Amino acid replacements in a minibinder against a Shewanella response regulator

Target, a Shewanella response regulator or one domain of it: MSKKILRIIIADKKHENRLCIEKQLNSLGYFRIITTASFAEASRLAQVENFQVGLVIIEESLIHTEHFNQLRTQSATPNILVYRTQMFTTWDQTLIGLPDIEALRTVMSNF

Starting binder, 94 residues: RRRRIPLRFTIGRYVLRFDFIYSDGEIHLNLSIYDEKEEEEPLYEETVPVSLSEEEIFKLVASFRLEFDKASEKLKDPEDIEKFIKELLKKLVR

Folding the sequences together gives this model.
Amino acid sequence: MSKKILRIIIADKKHENRLCIEKQLNSLGYFRIITTASFAEASRLAQVENFQVGLVIIEESLIHTEHFNQLRTQSATPNILVYRTQMFTTWDQTLIGLPDIEALRTVMSNF
Amino acid sequence: RRRRIPLRFTIGRYVLRFDFIYSDGEIHLNLSIYDEKEEEEPLYEETVPVSLSEEEIFKLVASFRLEFDKASEKLKDPEDIEKFIKELLKKLVR
């Protein structure tokens, strides 16, 4: 498996969501990952000098509209992927609606 | 108020967690290493007091990520990872 150099931050309040996305990215060859629990932490980490983050994946509920717009307008900011968690009630339990591997594969193909 | 800033990395099959804990007017770093298959019990855990501003905490975590990226080929055994972590912790403690 070819290891990619793109640095990624994942932000989601739930540990299991962060782990799921991280494992999907690992299967695509991305291992330079830090996970965080808040937008503020992700933003602060992405702004560290000499630490180039190429992609920030954020669960929508962590973003206030004002902060999201500020991130998108900064010329030196990383690319941003936003997803919305959907809960599905099934016979065996509630499922978390995360970006599926095909969506991640498509987004990651642009890097 | 008490809060935790949970930052984590994956190095091979191991997971490194940085938890910065604000308690009693002090900041402590809880650093732990888990096998990704058994995240209920750490293979290694240490808590140290730190004298860092919030900005310095994020710079430190970024530095750790960078150092692990540079050393990743050499960090294949839990023993090597523990040794590497202990060396990095000496840079944190005053």
């Amino acid at each position: 498996m070819s290891k990619k150099i793109l640095r990624i931050i994942i932000a989601d309040k739930k540990h299991e969501n962060r782990l799921c996305i991280e494992k999907q990215l690992n299967s695509l060859g991305y291992f330079r990952i830090i996970t965080t629990a808040s937008f503020a932490e992700a933003s602060r980490l992405a702004q560290v000098e000499n630490f180039q983050v190429g992609l920030v994946i954020i669960e929508e509920s962590l973003i206030h509209t004002e902060h999201f717009n500020q991130l998108r307008t900064q010329s030196a900011t990383p690319n941003i992927l936003v997803y919305r968690t959907q809960m599905f009630t099934t016979w065996d339990q509630t499922l978390i609606g995360l970006p599926d591997i095909e969506a991640l594969r498509t987004v990651m193909s642009n890097f | 108020r008490r809060r935790r800033i949970p930052l984590r990395f994956t190095i091979g099959r191991y997971v490194l967690r940085f938890d910065f804990i604000y308690s009693d007017g002090e900041i402590h770093l809880n650093l732990s290493i888990y096998d990704e298959k058994e995240e209920e019990e750490p293979l290694y855990e240490e808590t140290v007091p730190v004298s860092l501003s919030e900005e310095e905490i994020f710079k430190l975590v970024a530095s750790f990520r960078l150092e692990f990226d540079k050393a990743s080929e050499k960090l294949k055994d839990p023993e090597d990872i523990e040794k590497f972590i202990k060396e990095l912790l000496k840079k944190l403690v005053r």

The site combines a target strand around I34, a helix bearing E41, R44 and L45, and nearby V48 and F51. The binder's first helix covers these with F58, V61, A62, R65 and L66, while L7 on its first strand meets I34. Salt bridges join binder R8, E54 and D69 to target E22, R44 and R7, respectively. All structures and effects here are computed, and none has been confirmed by experiment. Each step modifies the running best, initially the starting binder, and is judged against it.

The first step combines R4E, K59R and D69H, and is predicted to weaken binding greatly. The binder adopts another pose, with position 4 grazing target F111 instead of E41. Position 59 loses its faint touch on target V48, and H69 keeps neither the salt bridge to target R7 nor the packing on R32. All three changes share the blame.

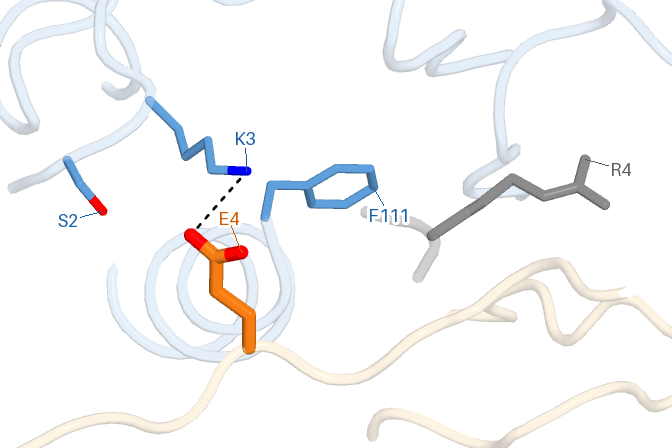
R4E near target S2, K3 and F111, with the old binder overlaid on the new pose (old side chain gray, new orange, target residues blue). Throughout, dashed lines are the polar contacts of just the one model drawn; the text follows the consensus of the predictions, so the two can differ.

Together, E55N, A62L and R65F are computed to be highly unfavorable, and no reliable pose emerges. Beforehand, E55 brushes target R44, A62 sits against V48 and F51, and R65 lies on I34 and F51 while hydrogen bonding to the I33 backbone. Leucine may crowd position 62, but that change is not isolated.

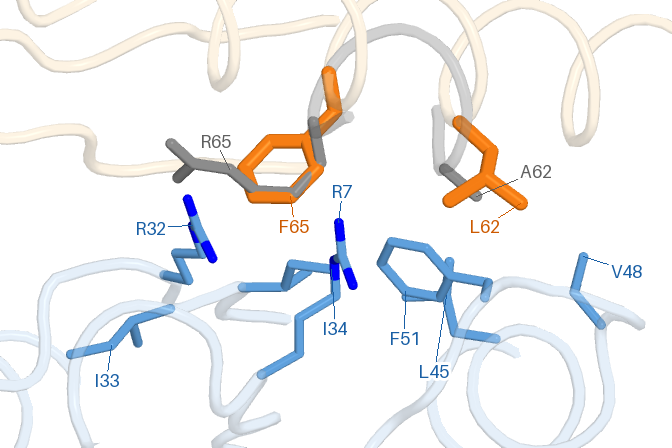
R65F and A62L beside target I34, V48 and F51.

D69E alone is predicted to be strongly deleterious. The aspartate pairs with target R7 and rests on R32, whereas the glutamate variant cannot be placed with confidence. The charge is the same, and the contacts do not explain so large an effect.

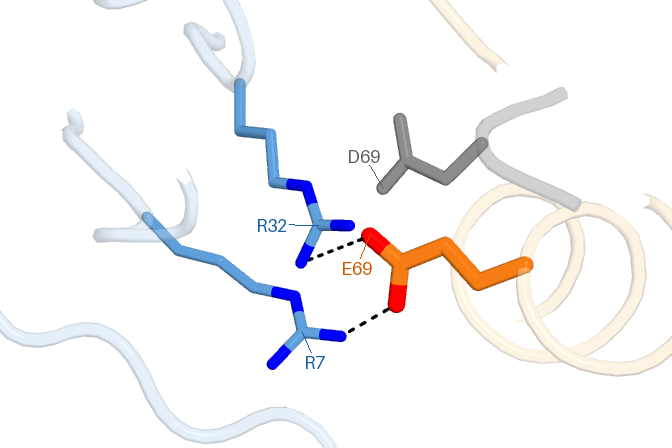
D69E with target R7 and R32.

T10P, in the first strand, is predicted to strengthen binding. Threonine only skims target F31, while proline settles against it, a nonpolar ring suiting an aromatic neighbor. Binder R8 also gains contact with target K23, and binder Y22 a hydrogen bond to E41, although the E54 salt bridge disappears. This design becomes the running best.

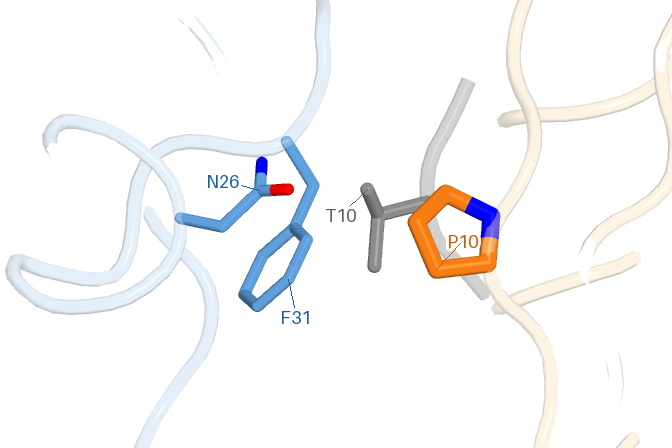
T10P near target N26 and F31, with the old binder overlaid on the new pose.

A large predicted weakening of binding follows R3L, I5V and R65G. Leucine gives up the arginine's hydrogen bond to target S38 and salt bridge to E41. Glycine strips away the side chain covering target R32, I34 and F51, and tends to destabilize helices. V5 gains packing on target E41, but the pose shifts and binder R8 loses L19, K23 and N26.

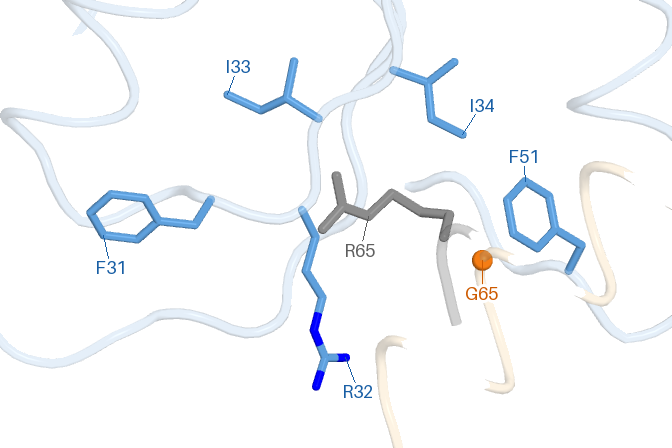
R65G beside target R32, I34 and F51.

D80E, in the second helix, is computed to be very unfavorable. D80 has no stable contact with the target, yet the variant yields no dependable pose. The interface offers no explanation.

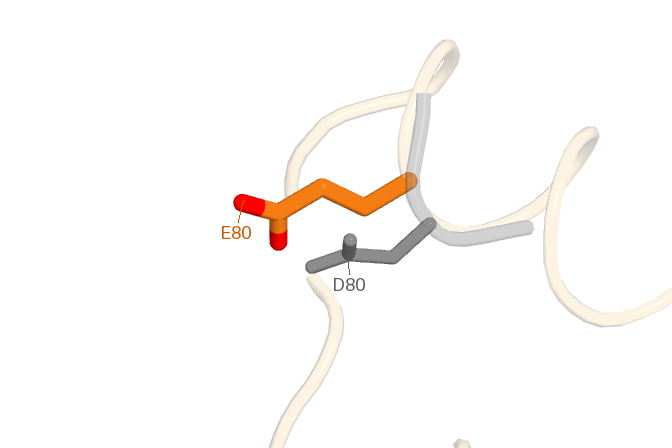
D80E overlaid on the earlier pose, with no target residue near enough to draw.

The combination of P6M, F64M and D69E is predicted to be beneficial. P6 only grazes target I34 and T35, whereas M6 lies against H15 and T35 and forms a backbone hydrogen bond with T35. Proline lacks an amide hydrogen, so replacing it plausibly helps the strands pair, and binder R4 now bonds to the target A37 backbone too. Position 64 has no steady target contact before or after.

Where D69 by now only rests on target R32, E69 forms salt bridges with R7 and R32. Since D69E fared badly alone in the starting binder, its effect apparently depends on context. No single replacement can claim the gain, and all three join T10P in the running best.

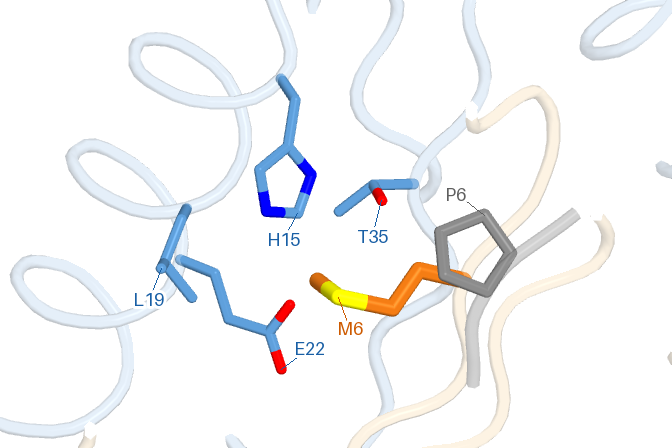
P6M with target H15, L19, E22 and T35.

R65Q is predicted to be neutral. Glutamine stays on target I34 and F51 but gives up the arginine's contact with R32 and its hydrogen bonds to the F31 and I33 backbone. Those bonds appear dispensable, but with no gain, R65 stays.

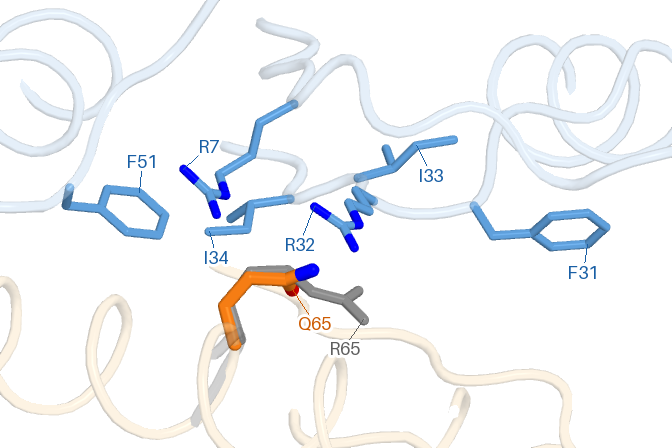
R65Q among target F31, R32, I33, I34 and F51.

At the same position, R65W is predicted to weaken binding. Tryptophan spreads over target R7, R32, I33, I34 and F51 without the backbone hydrogen bonds, while binder V61 loses I34 and binder R3 and R17 lose hydrogen bonds. Because glutamine is tolerated, rigid bulk disturbing other contacts seems the likelier problem.

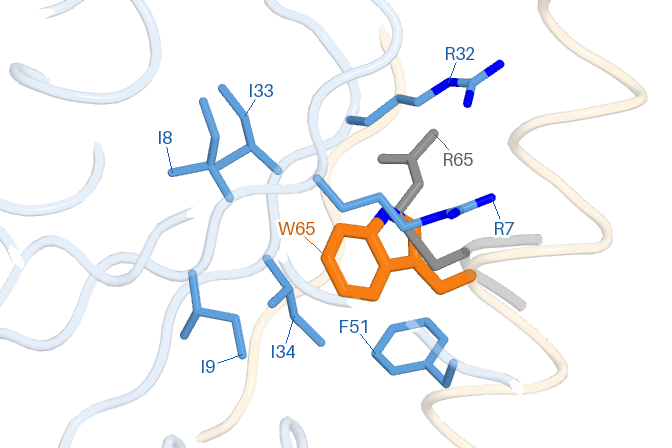
R65W among target R7, R32, I33, I34 and F51.

L7F is computed to be unfavorable. Leucine rests on target I34, whereas phenylalanine reaches T36, E41 and L45 in a shifted pose. Binder M6 picks up a hydrogen bond to target T36, but R3 and R4 lose theirs to R18 and A37. The larger ring seems to disturb the strand's alignment.

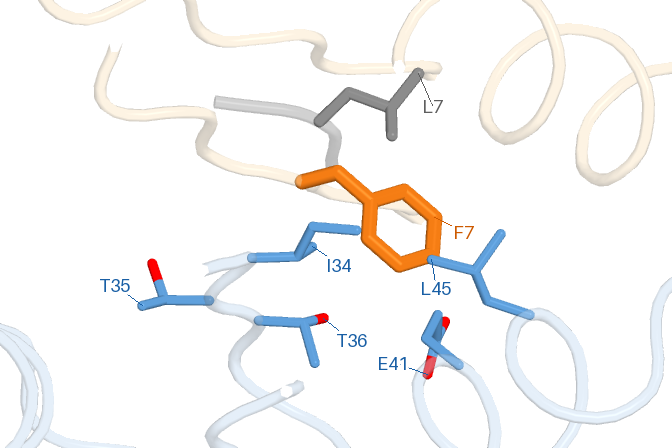
L7F near target I34, T36, E41 and L45, with the old binder overlaid on the new pose.

In the second strand, D19Q leaves predicted binding essentially unchanged and is not kept. Either side chain only brushes target H15. Binder R17 loses its hydrogen bond to that histidine, which suggests the bond contributes little.

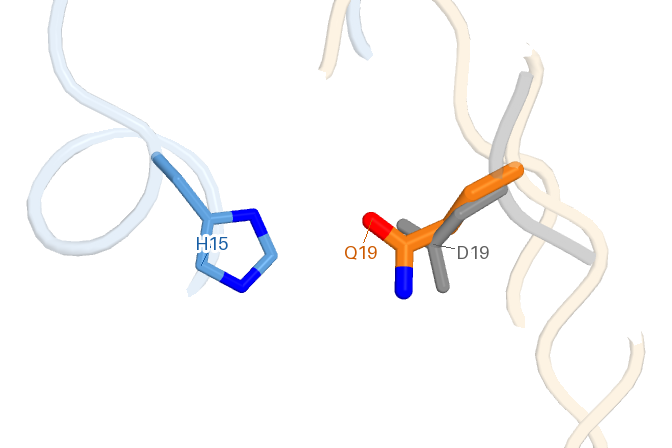
D19Q beside target H15.

R17S, A62N and R65V together are predicted to be severely deleterious, leaving no trustworthy pose. The original residues contact target H15, V48 with F51, and the stretch from F31 to I34, respectively. Polar asparagine is a poor match for a nonpolar patch and valine is short and unsuited to helices, though their effects cannot be separated.

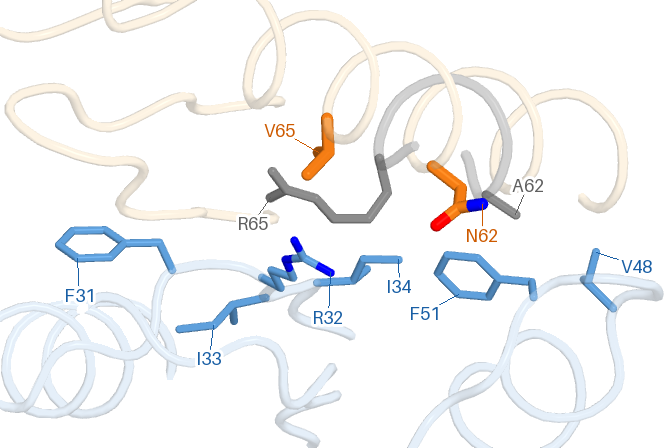
R65V and A62N overlaid on the earlier pose, near target I34, V48 and F51.

With A62K, binding is predicted to weaken sharply, and again the complex cannot be modelled reliably. Alanine's methyl group fits against target V48 and F51, where a long, charged lysine probably finds neither room nor a partner. Leucine and asparagine here, each with other replacements, also fared badly, consistent with a tight space.

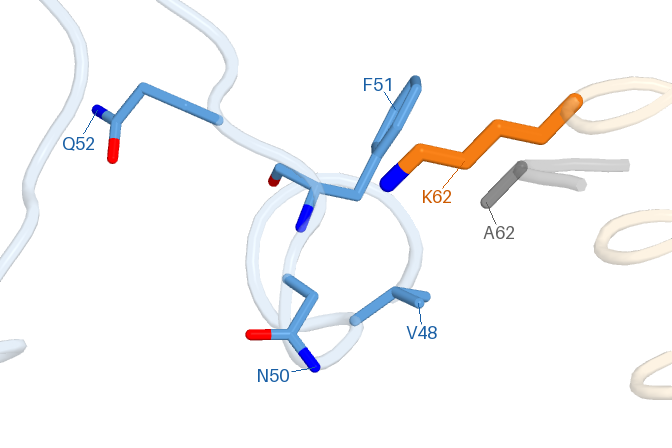
A62K overlaid on the earlier pose, near target V48, N50, F51 and Q52.

F58Y is predicted to have a neutral effect. Both rings lie against target E41, R44 and L45, and the added hydroxyl makes no evident new interaction. F58 remains.

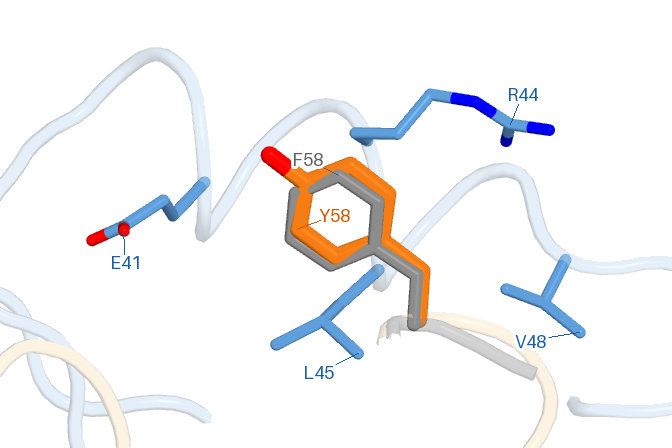
F58Y with target E41, R44, L45 and V48.

The set R3H, L7I and R65Q makes little computed difference and is not adopted. Position 3 trades target H15 and R18 for E41, isoleucine touches I34 more lightly than leucine, and Q65 again holds I34 and F51 without the backbone bonds. New packing of binder I5 on target T36 and E41 may offset the losses.

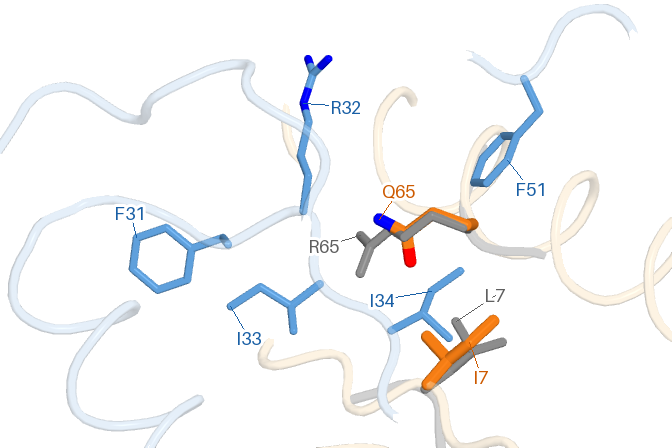
R65Q and L7I near target I33, I34 and F51.

Combining I5M, R8L and F58V is computed to be strongly unfavorable. Leucine cannot reproduce R8's salt bridge to target E22 or hydrogen bond to N26, and valine removes the ring covering E41, R44 and L45. The binder moves to another surface, with M5 on target L81, L8 on F68 and V58 on T106. Losing these anchors together may release it from the site.

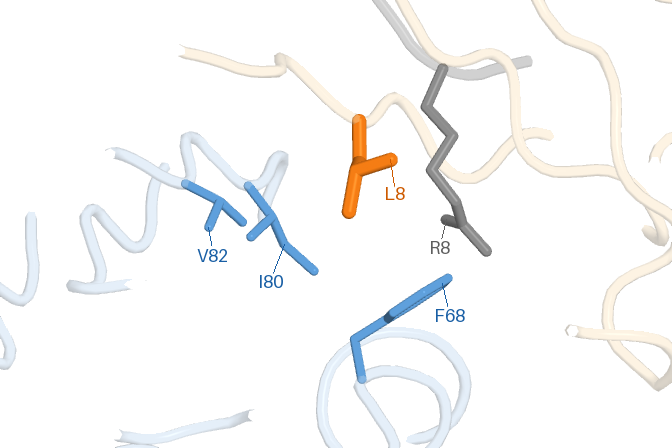
R8L near target F68, I80 and V82, with the old binder overlaid on the new pose.

For E55D, the predicted effect is neutral. The shorter acid preserves the salt bridge to target R44, so either length appears to serve. E55 is retained.

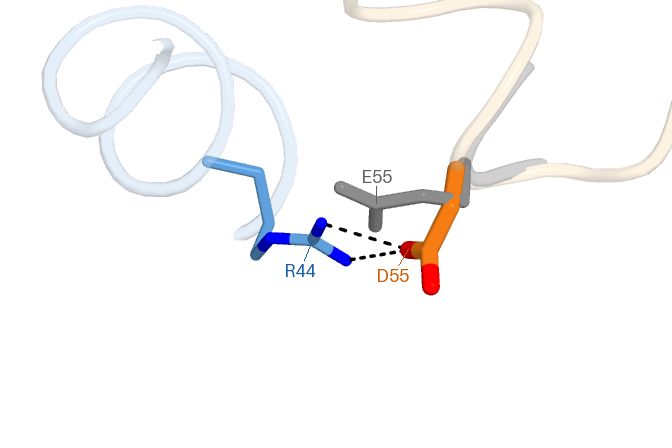
E55D with target R44.

V61Y is predicted to weaken binding substantially. Valine touches both target I34 and L45, while tyrosine keeps only I34. Binder L7 loses I34, and R3 and R4 lose their backbone hydrogen bonds. The large ring probably crowds the binder's first strand, a cost that a regained salt bridge from binder E54 to target R44 does not repay.

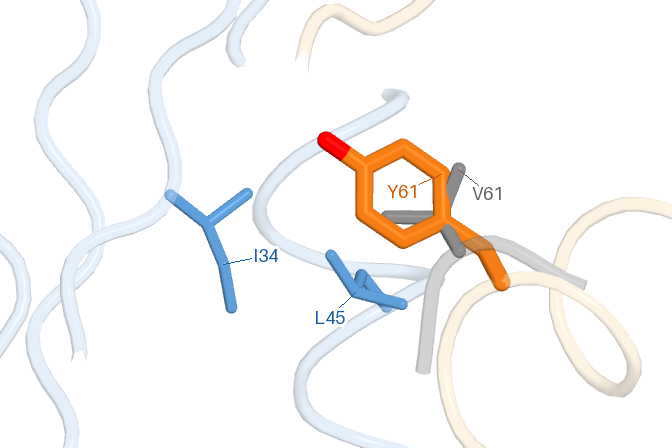
V61Y between target I34 and L45.

The best design overall carries P6M, T10P, F64M and D69E. It is predicted to bind far more strongly than the starting binder, with a confidently modelled interface.

Final binder: RRRRIMLRFPIGRYVLRFDFIYSDGEIHLNLSIYDEKEEEEPLYEETVPVSLSEEEIFKLVASMRLEFEKASEKLKDPEDIEKFIKELLKKLVR

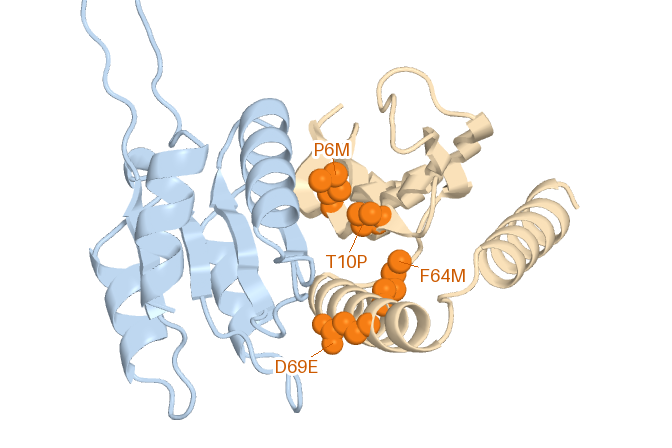
The final complex, with the target pale blue, the binder pale orange and side chains that differ from the start as orange spheres.

The predictions favor a binder that covers target I34, L45, V48 and F51 with closely fitting side chains. That means a moderate aliphatic residue at binder position 7, valine at 61, alanine at 62 and phenylalanine or tyrosine at 58, with L66 also resting on F51. Position 65 suits a long, flexible arginine or glutamine. Along the first strand, they favor proline at 10 and, as part of a combined change, methionine at 6, with backbone hydrogen bonds to target T35 and A37.

Around this core, the favored design matches charges: binder R4 and R8 face target E41 and E22, an acid at 55 faces R44, and E69 faces R7 and R32, though that glutamate is supported only alongside the other retained replacements. The predictions argue against large rings at 7, 61 and 65, longer or charged side chains at 62, and removing several anchoring side chains at once.